Designing a minibinder against a Chlorobiaceae DUF6794 protein

The target is a DUF6794 domain-containing protein from Chlorobiaceae.

Target sequence: MPKKSHWPKTIKNATERIIAQMSEEDKRTLRGTNKEELAKFNFGMGVYIRNKFGLFDGNEALMKACALSQHGEIYNIFYGDDPDSAAGVIIEAVWKELKSAA

Starting binder, the first reference: MIKLLLKIFKKILKIFKKIDEYFEDVDDDPVLMYLGDPDKIYEGEGPEGEKLKEEAKLAYKKDQYKRIRFKILKIIKYLLPKDELIELLKNQ

Structure prediction before any mutation:
Amino acid sequence: MPKKSHWPKTIKNATERIIAQMSEEDKRTLRGTNKEELAKFNFGMGVYIRNKFGLFDGNEALMKACALSQHGEIYNIFYGDDPDSAAGVIIEAVWKELKSAA
Amino acid sequence: MIKLLLKIFKKILKIFKKIDEYFEDVDDDPVLMYLGDPDKIYEGEGPEGEKLKEEAKLAYKKDQYKRIRFKILKIIKYLLPKDELIELLKNQ
């Protein structure tokens, strides 16, 4: 039974949890992926993020953090209520962290 | 009219509760690094792959279900006045 308080509330914490689950082979695979190809992870890592981090289940803090991270037009308020977009933000954050740590 | 809507939404939330319980123990780990077609995950990987494939299929079904549930919950929140919405959600 997942608790709401167990979900990460920030992109940083979410990123750290995903990286902790990844093998070194997984990290190499993601590190070697071009930014334009990150969409390939929407069906795997995206599913994991949406479900493990409660994006469909009311994790408003993480959803808001993802919306703010996208920056730009006021219409991004509607993206803040979009778990698919939020998962994409987190996937890119994981990718950036892995590239910078190499 | 609002009483009828509340009856309908209570039935819907009861159904969601049962389906949530069905998916409660479904593990998302098998899909974490998969990049391909969900229908082909773990294909051709022997008996251990067949186990992981079944777990992954459930993880994908859970995600699809939660997406539908999320959209329906947004509609319910849009249609009900705040006080009725608060009362409805207290029973969950």
């Amino acid at each position: 039974m997942p608790k709401k308080s167990h979900w990460p509330k920030t992109i940083k914490n979410a990123t750290e949890r995903i990286i902790a689950q990844m093998s070194e082979e997984d990290k190499r695979t993601l590190r070697g992926t071009n930014k334009e190809e990150l969409a390939k992870f929407n069906f795997g890592m995206g599913v994991y993020i949406r479900n493990k981090f409660g994006l469909f289940d009311g994790n408003e803090a993480l959803m808001k953090a993802c919306a703010l991270s996208q920056h730009g037009e006021i219409y991004n308020i509607f993206y803040g209520d979009d778990p698919d977009s939020a998962a994409g933000v987190i996937i890119e954050a994981v990718w950036k962290e892995l590239k910078s740590a190499a | 009219m609002i009483k009828l809507l509340l009856k309908i939404f209570k039935k819907i939330l009861k159904i969601f509760k049962k389906i949530d319980e069905y998916f409660e123990d479904v593990d998302d780990d098998p899909v974490l690094m998969y990049l391909g077609d969900p229908d082909k995950i773990y294909e051709g990987e022997g008996p251990e792959g067949e186990k992981l494939k079944e777990e992954a299929k459930l993880a994908y079904k859970k995600d699809q279900y939660k997406r539908i549930r999320f959209k329906i919950l947004k509609i319910i929140k849009y249609l009900l006045p705040k006080d009725e919405l608060i009362e409805l959600l207290k029973n969950q």

All structures and outcomes described here are computed predictions, and none comes from an experiment.

1. Problem: What does p.Lys62Arg/p.Arg67Lys, in the binder's second helix, do to the starting design? Solution: Predicted affinity is about the same, so the reference stays. Lys67 keeps the arginine's packing against target Phe56 and its salt bridge to target Asp84, still near the like charge of target Arg50. Arg62 only grazes target Asn51, where lysine rested. Either positive side chain appears to serve at position 67.

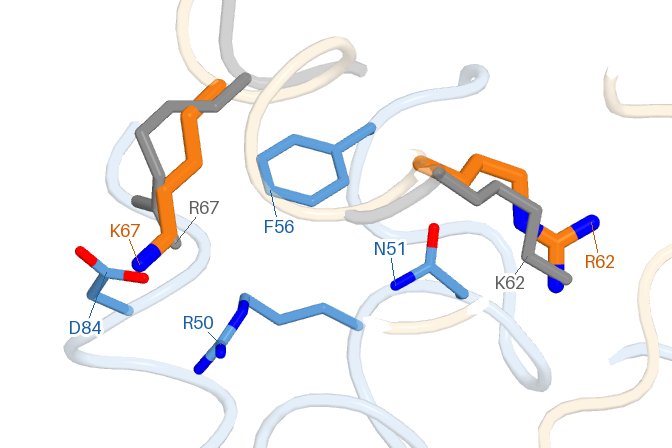
Close-up of p.Lys62Arg/p.Arg67Lys, with old side chains gray, new ones orange, and target Arg50, Asn51, Phe56 and Asp84 blue. Only one of the repeated predictions is pictured each time, with dashes for its possible hydrogen bonds; the text follows the consensus of the predictions, so the two can differ.

2. Problem: How does p.Tyr34Gln/p.Leu35Tyr fare in the binder's loop? Solution: It is expected to leave affinity essentially unchanged and is not adopted. Tyr35 lies against target Lys40 and Phe41 as leucine did, while position 34 remains peripheral. Binder Val31 and Leu32 gain packing, and binder Pro38 loses its contact with target Phe43. Position 35 seems to have room for an aromatic ring.

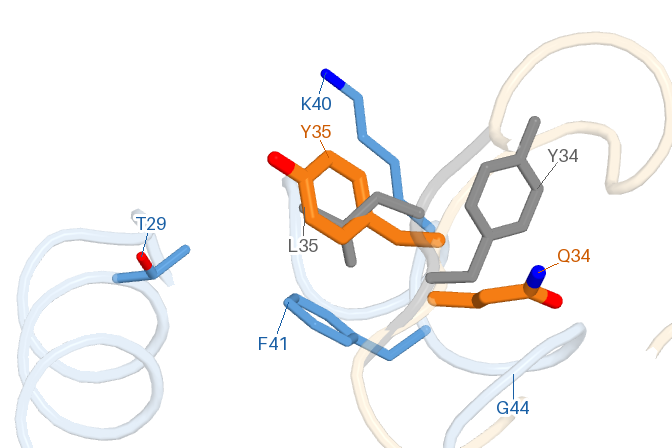
The mutations p.Tyr34Gln/p.Leu35Tyr beside target Thr29, Lys40, Phe41 and Gly44.

3. Problem: What follows from p.Ala59Val/p.Lys66Ser in the second helix? Solution: Predicted affinity decreases. Ser66 still meets target Phe56 but cannot form the lysine's salt bridge to target Asp57, and binder Asp63 and Arg69 lose hydrogen bonds. Val59, like alanine, hardly reaches target Val47. Removing the long, positive side chain at position 66 is the likelier cause.

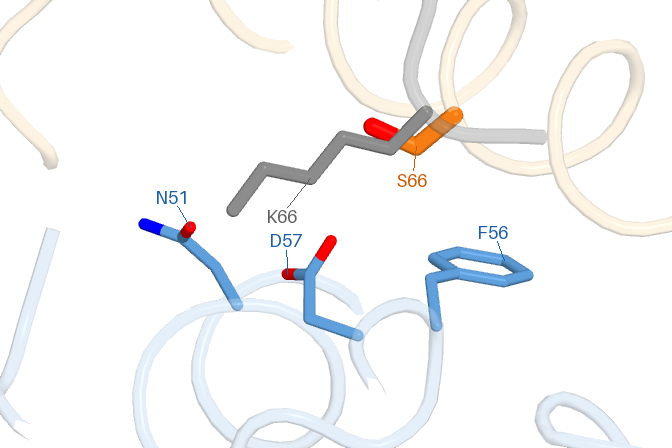
The mutation p.Lys66Ser with target Asn51, Phe56 and Asp57.

4. Problem: Suppose the loop gains an arginine and the second helix gives one up, as in p.Leu35Arg/p.Arg67Ile? Solution: This variant is expected to reduce affinity. Arg35 surrenders most of the leucine's contact with target Lys40 and Phe41. Ile67 removes the like charge beside target Arg50, but also the salt bridge to target Asp84, and the binder shifts position. Any relief from repulsion is apparently outweighed by these losses.

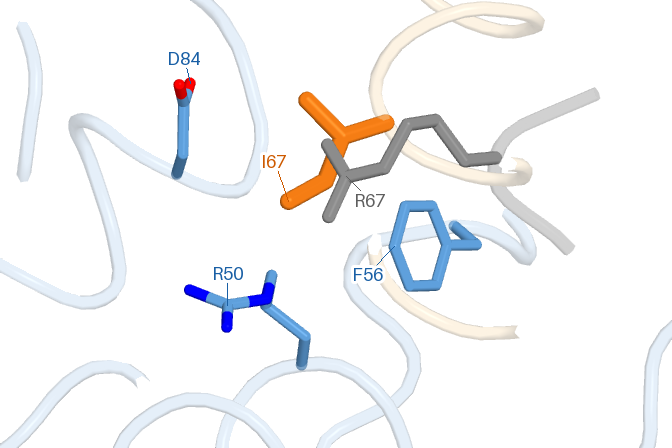
The mutation p.Arg67Ile among target Arg50, Phe56 and Asp84.

5. Problem: What happens when two loop acids change through p.Glu24Leu/p.Asp29Glu? Solution: Predicted affinity holds roughly steady, and the starting design remains the reference. Leu24 loses a faint contact with target Met1. Glu29 keeps its charge but drops the salt bridge to target Lys52, instead brushing target Gln21 and Tyr48. That bridge probably contributes little, as is common for charge pairs exposed to water.

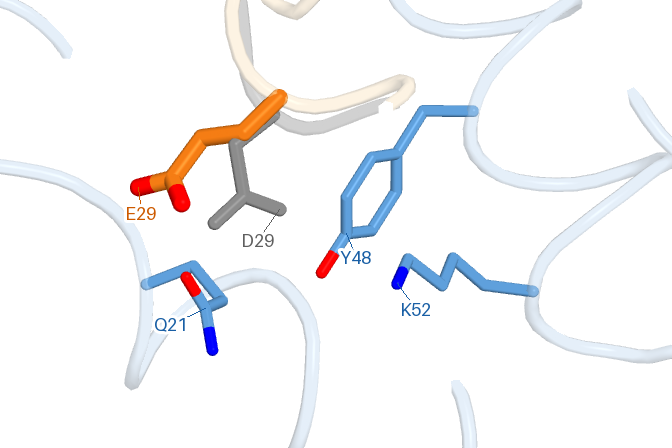
The mutation p.Asp29Glu with target Gln21, Tyr48 and Lys52.

6. Problem: Where does p.Asp63Thr/p.Arg69Tyr, in the second helix, leave the design? Solution: Predicted affinity decreases sharply. In the reference, Asp63 pairs with target Arg50 and hydrogen-bonds to target Asn51, while Arg69 pairs with target Asp57 and bonds to the backbone of target Phe56. The variant cannot be placed reliably, so its contacts are unknown. Removing both complementary charges is a plausible cause.

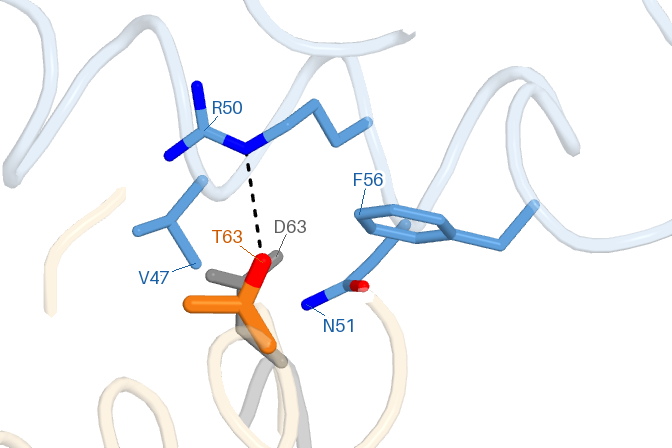
The mutation p.Asp63Thr with target Val47, Arg50, Asn51 and Phe56.

7. Problem: What comes of p.Leu35Ile/p.Lys74Arg, in the loop and second helix respectively? Solution: Predicted affinity increases, and this variant becomes the reference. Ile35 preserves the packing against target Lys40 and Phe41. Arg74 hydrogen-bonds to the backbone of target Asp81, which lysine scarcely reached. Arginine's longer reach and extra donors may explain the gain, though a better fit of isoleucine could also contribute.

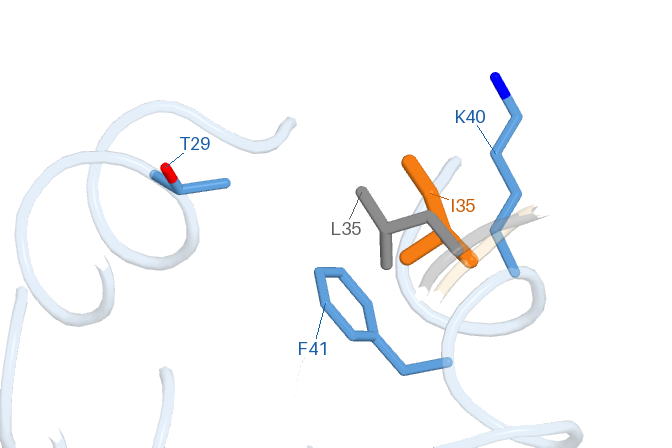
The mutation p.Leu35Ile beside target Thr29, Lys40 and Phe41.

8. Problem: How does p.Lys62Ala/p.Lys66Arg in the second helix compare with this new reference? Solution: It is expected to enhance affinity, so both mutations join Ile35 and Arg74 in the reference. Arg66 keeps the contact with target Phe56 and the salt bridge to target Asp57, adding a hydrogen bond to target Asn51, from which Ala62 largely withdraws. Binder Asp28 now bonds to that asparagine in place of binder Asp63. Binder Glu24 gains a backbone bond to target Met1, while binder Asp29 loses its salt bridge. Trimming position 62 may make room for better polar partners.

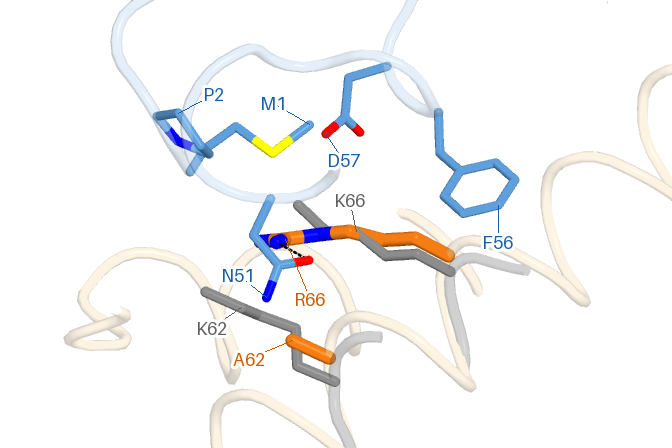
The mutations p.Lys62Ala/p.Lys66Arg with target Met1, Asn51, Phe56 and Asp57.

9. Problem: What if the same helix receives two leucines, p.Asp63Leu/p.Arg66Leu? Solution: A large decrease in affinity is predicted, and no dependable arrangement of the complex emerges. Leucine cannot supply the former salt bridges from position 63 to target Arg50 and from position 66 to target Asp57. Like variant 6, this suggests that the patch needs complementary charges.

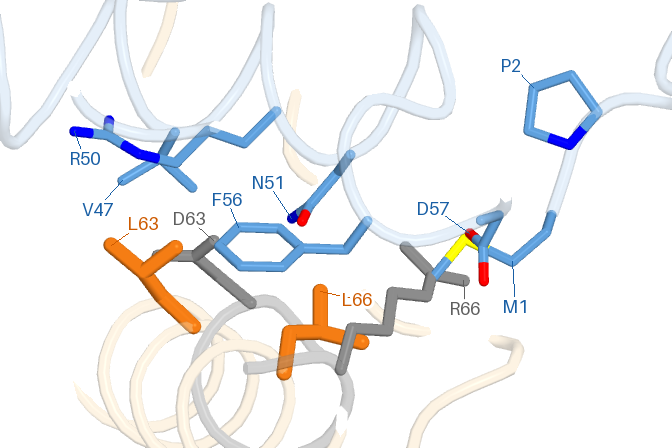
The mutations p.Asp63Leu/p.Arg66Leu with target Val47, Arg50, Asn51, Phe56 and Asp57.

10. Problem: Back in the loop, what does p.Met33Val/p.Ile35Gln do? Solution: It is expected to reduce affinity greatly. Met33 spans target Met22, Asp26, Thr29 and Phe41, whereas the shorter valine retains only Asp26 and Phe41. Gln35 still lies against target Lys40 and Phe41 but is more polar, and binder Asp28 loses its hold on target Tyr48 and Asn51. Poorer hydrophobic coverage is a reasonable explanation.

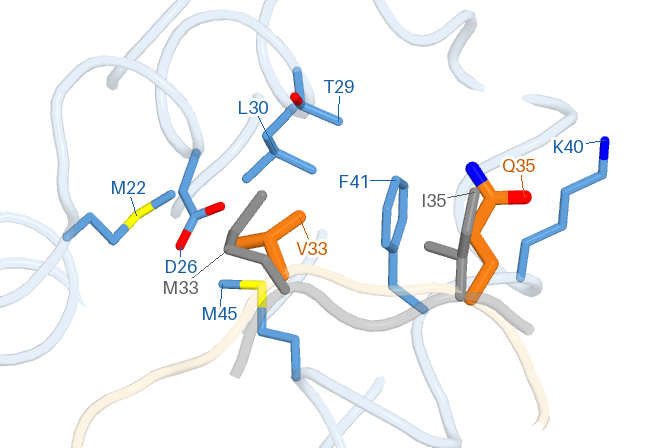
The mutations p.Met33Val/p.Ile35Gln with target Met22, Asp26, Thr29, Lys40 and Phe41.

11. Problem: What is the effect of p.Asp29Leu/p.Ala62Gly, spanning loop and helix? Solution: Predicted affinity decreases steeply. Asp29 only skims target Gln21, Tyr48 and Lys52, and Ala62 skims target Asn51, so losing these contacts explains little. The binder does shift, and its Asp28 trades a hydrogen bond to target Asn51 for a salt bridge to target Lys52. Glycine may loosen the helix, or leucine may reshape the loop.

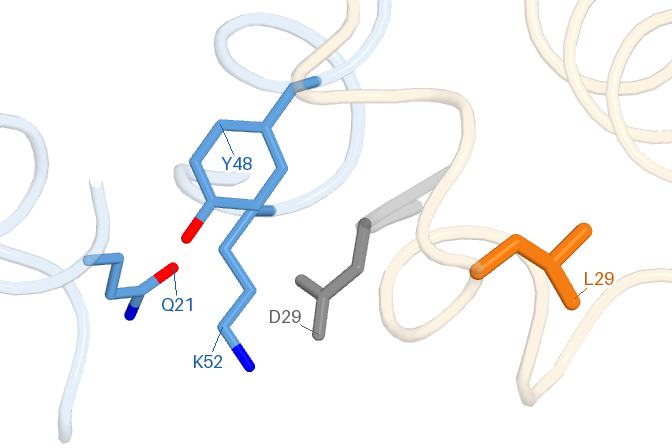
The mutation p.Asp29Leu with target Gln21, Tyr48 and Lys52.

12. Problem: How does the loop take p.Val31Trp/p.Leu32Ile? Solution: The pair is expected to reduce affinity substantially. Val31 fits against target Gly44, Val47 and Tyr48, but tryptophan finds no lasting contact, perhaps because it is too bulky. Ile32 keeps the backbone hydrogen bond to target Met45 and the contact with target Tyr48, yet no longer packs against the methionine. Shape seems to matter as well as hydrophobicity.

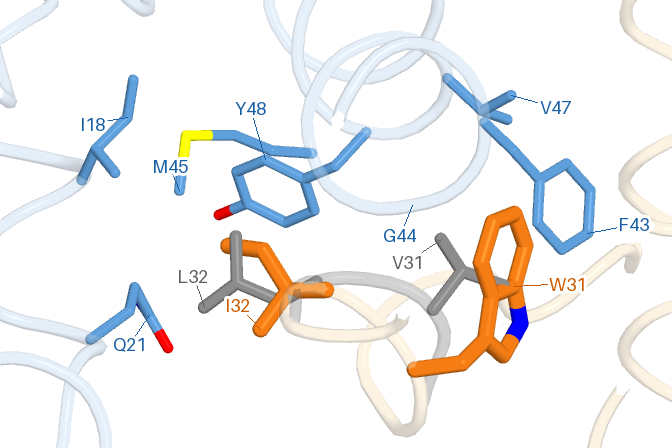
The mutations p.Val31Trp/p.Leu32Ile with target Gly44, Met45, Val47 and Tyr48.

13. Problem: What about p.Tyr34Gln/p.Arg69Lys, in the loop and second helix? Solution: Predicted affinity decreases markedly. Gln34 gains a backbone bond to target Gly44, which tyrosine only brushed. Lys69 retains the salt bridge to target Asp57 but loses the bond to the backbone of target Phe56, and binder Glu24 loses its bond to target Met1. Since Gln34 is tolerated in variant 2, suspicion falls on Lys69, although the surrounding sequence differs.

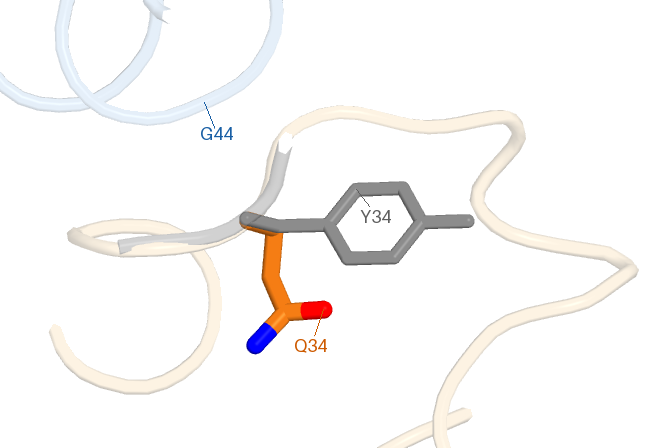
The mutation p.Tyr34Gln beside target Gly44.

14. Problem: What results when loop and helix change through p.Val31Asn/p.Arg74Lys? Solution: Affinity is predicted to decrease by a wide margin. Polar Asn31 abandons the valine's seat on target Gly44, Val47 and Tyr48. Lys74 touches target Asp81 without the arginine's backbone hydrogen bond, and the binder settles differently. Both losses may matter, and variant 12 likewise points toward a compact nonpolar residue at position 31.

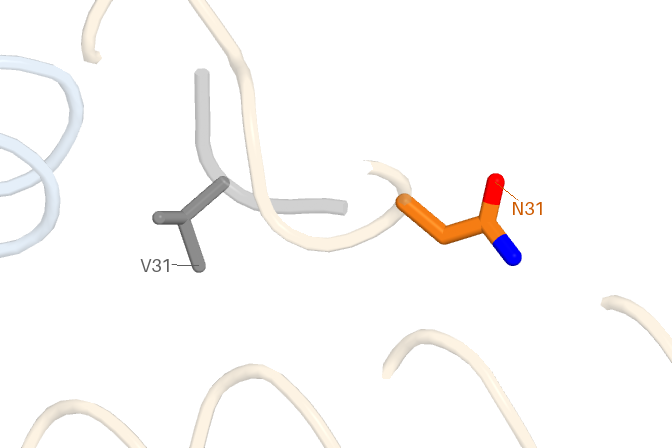
The mutation p.Val31Asn, with the old binder superimposed on the new pose.

15. Problem: How does the loop variant p.Glu24Leu/p.Leu32Met compare? Solution: It is expected to reduce affinity. Leu24 loses the backbone bond to target Met1. Met32 keeps its backbone bond to target Met45 but, like isoleucine earlier, stops packing against that residue. Binder Ala59 and Tyr60 also lose hydrogen bonds. Leu24 is tolerated in variant 5, but that reference has no bond at position 24 to lose, so either mutation could be responsible.

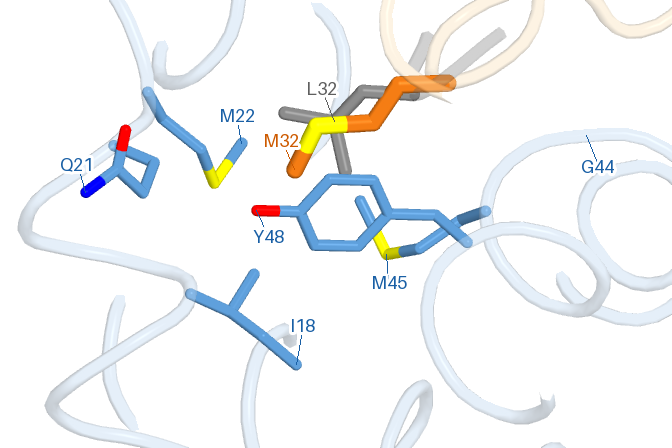
The mutation p.Leu32Met with target Ile18, Gln21, Met22, Met45 and Tyr48.

16. Problem: What do the leucines of p.Ala62Leu/p.Phe70Leu do in the second helix? Solution: Predicted affinity decreases strongly. Leu62 makes fuller contact with target Asn51 than alanine does. Leu70 still meets target Phe56 and Pro83 but loses the ring's contact with target Asp81, and binder Glu24 loses its backbone bond. The broad aromatic face may cover this target surface better, or Leu62 may crowd its neighbours.

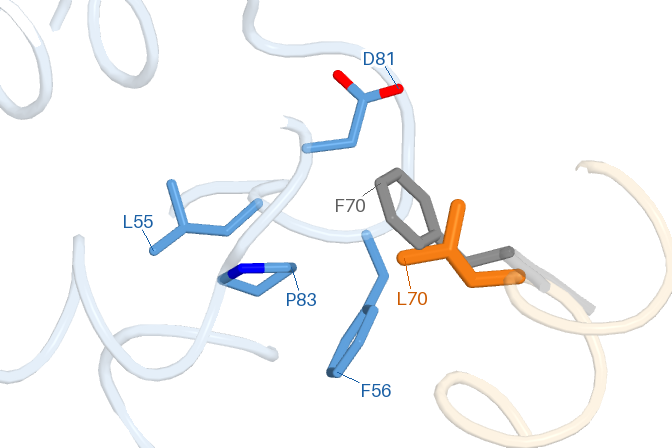
The mutation p.Phe70Leu with target Leu55, Phe56, Asp81 and Pro83.

17. Problem: What happens with p.Asp20Asn/p.Leu32Ile, in the first helix and the loop? Solution: This variant is expected to reduce affinity severely. Asn20 loses only a glancing contact with target Met1. Ile32, however, loses both the backbone bond and the packing with target Met45 as the binder moves. Together with variant 12, this suggests that branching close to the backbone suits position 32 poorly.

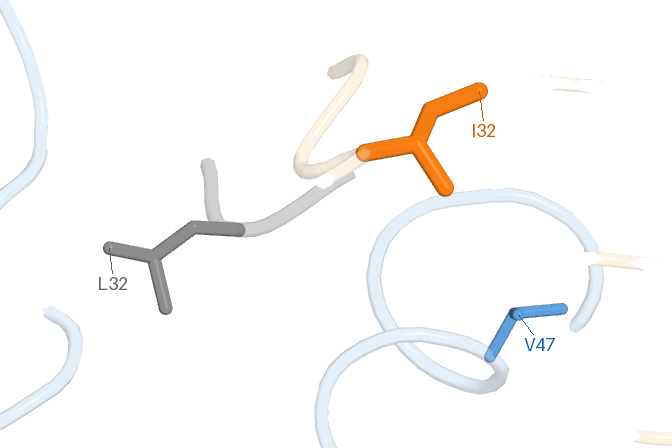
The mutation p.Leu32Ile near target Val47, with the old binder superimposed on the new pose.

18. Problem: Where does p.Tyr34Thr/p.Ala62Glu, in the loop and second helix, lead? Solution: Predicted affinity decreases greatly. Tyr34 lightly touches the target around Phe41 and Gly44, as Ala62 does at target Asn51, and neither replacement holds a contact. Such small direct losses do not explain the result. The effect may be indirect, since binder Glu24 and Asp28 both lose their hydrogen bonds to the target.

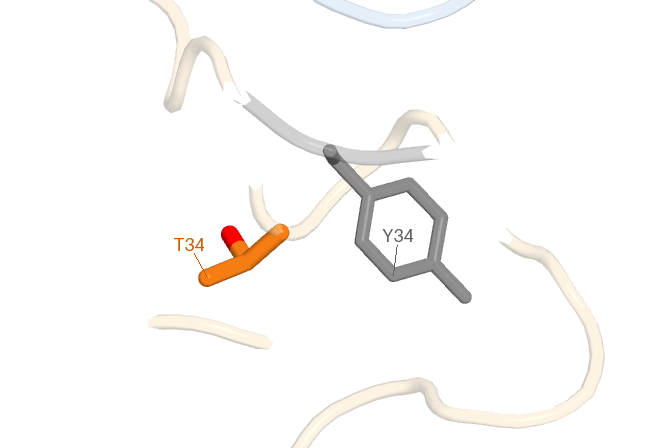
Close-up of the binder mutation p.Tyr34Thr.

The best design overall is variant 8, which carries p.Leu35Ile/p.Lys62Ala/p.Lys66Arg/p.Lys74Arg. Its predicted affinity exceeds that of the starting binder, and its interface is modelled with confidence.

Final sequence: MIKLLLKIFKKILKIFKKIDEYFEDVDDDPVLMYIGDPDKIYEGEGPEGEKLKEEAKLAYKADQYRRIRFKILRIIKYLLPKDELIELLKNQ

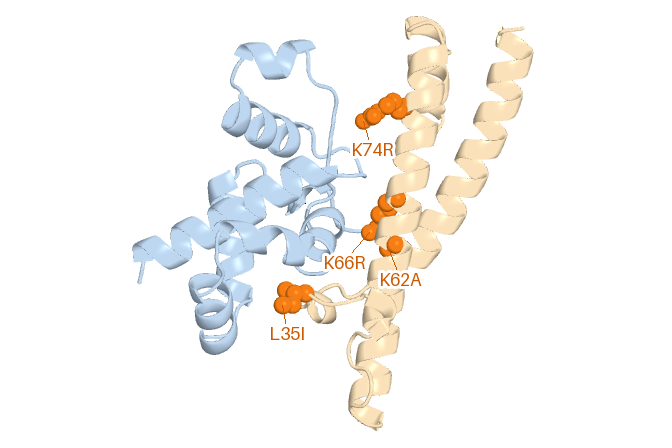
The whole final complex, with the target pale blue, the binder pale orange and the side chains that differ from the start as orange spheres.

What, then, does this target want from a binder? Because the mutations come in pairs, preferences at single positions are inferences. In the binder's loop, the predictions favor closely fitted hydrophobic residues: compact Val31 against target Gly44, Val47 and Tyr48, Leu32 against target Met45, long Met33 reaching target Met22 and Thr29, and Ile35 against target Lys40 and Phe41. Hydrogen bonds from binder Asp28 to target Asn51, and from the backbone of binder Glu24 to target Met1, accompany the best design.

Along the second helix, the predictions favor complementary charges, with Asp63 facing target Arg50 and a positive residue at position 67 facing target Asp84. Arginine is favored at positions 66 and 69, where it pairs with target Asp57 and adds hydrogen bonds that lysine does not, and at position 74, where it bonds to the backbone of target Asp81. Aromatic Phe70 covers target Phe56 and Pro83, and alanine suits position 62.

The predictions argue against neutralizing the helix's salt bridges, putting bulky or polar residues at position 31, replacing Leu32, or shrinking Met33 or Phe70. Even lightly contacting binder positions such as 29, 34 and 62 call for care, since changes there can come with large decreases in predicted affinity.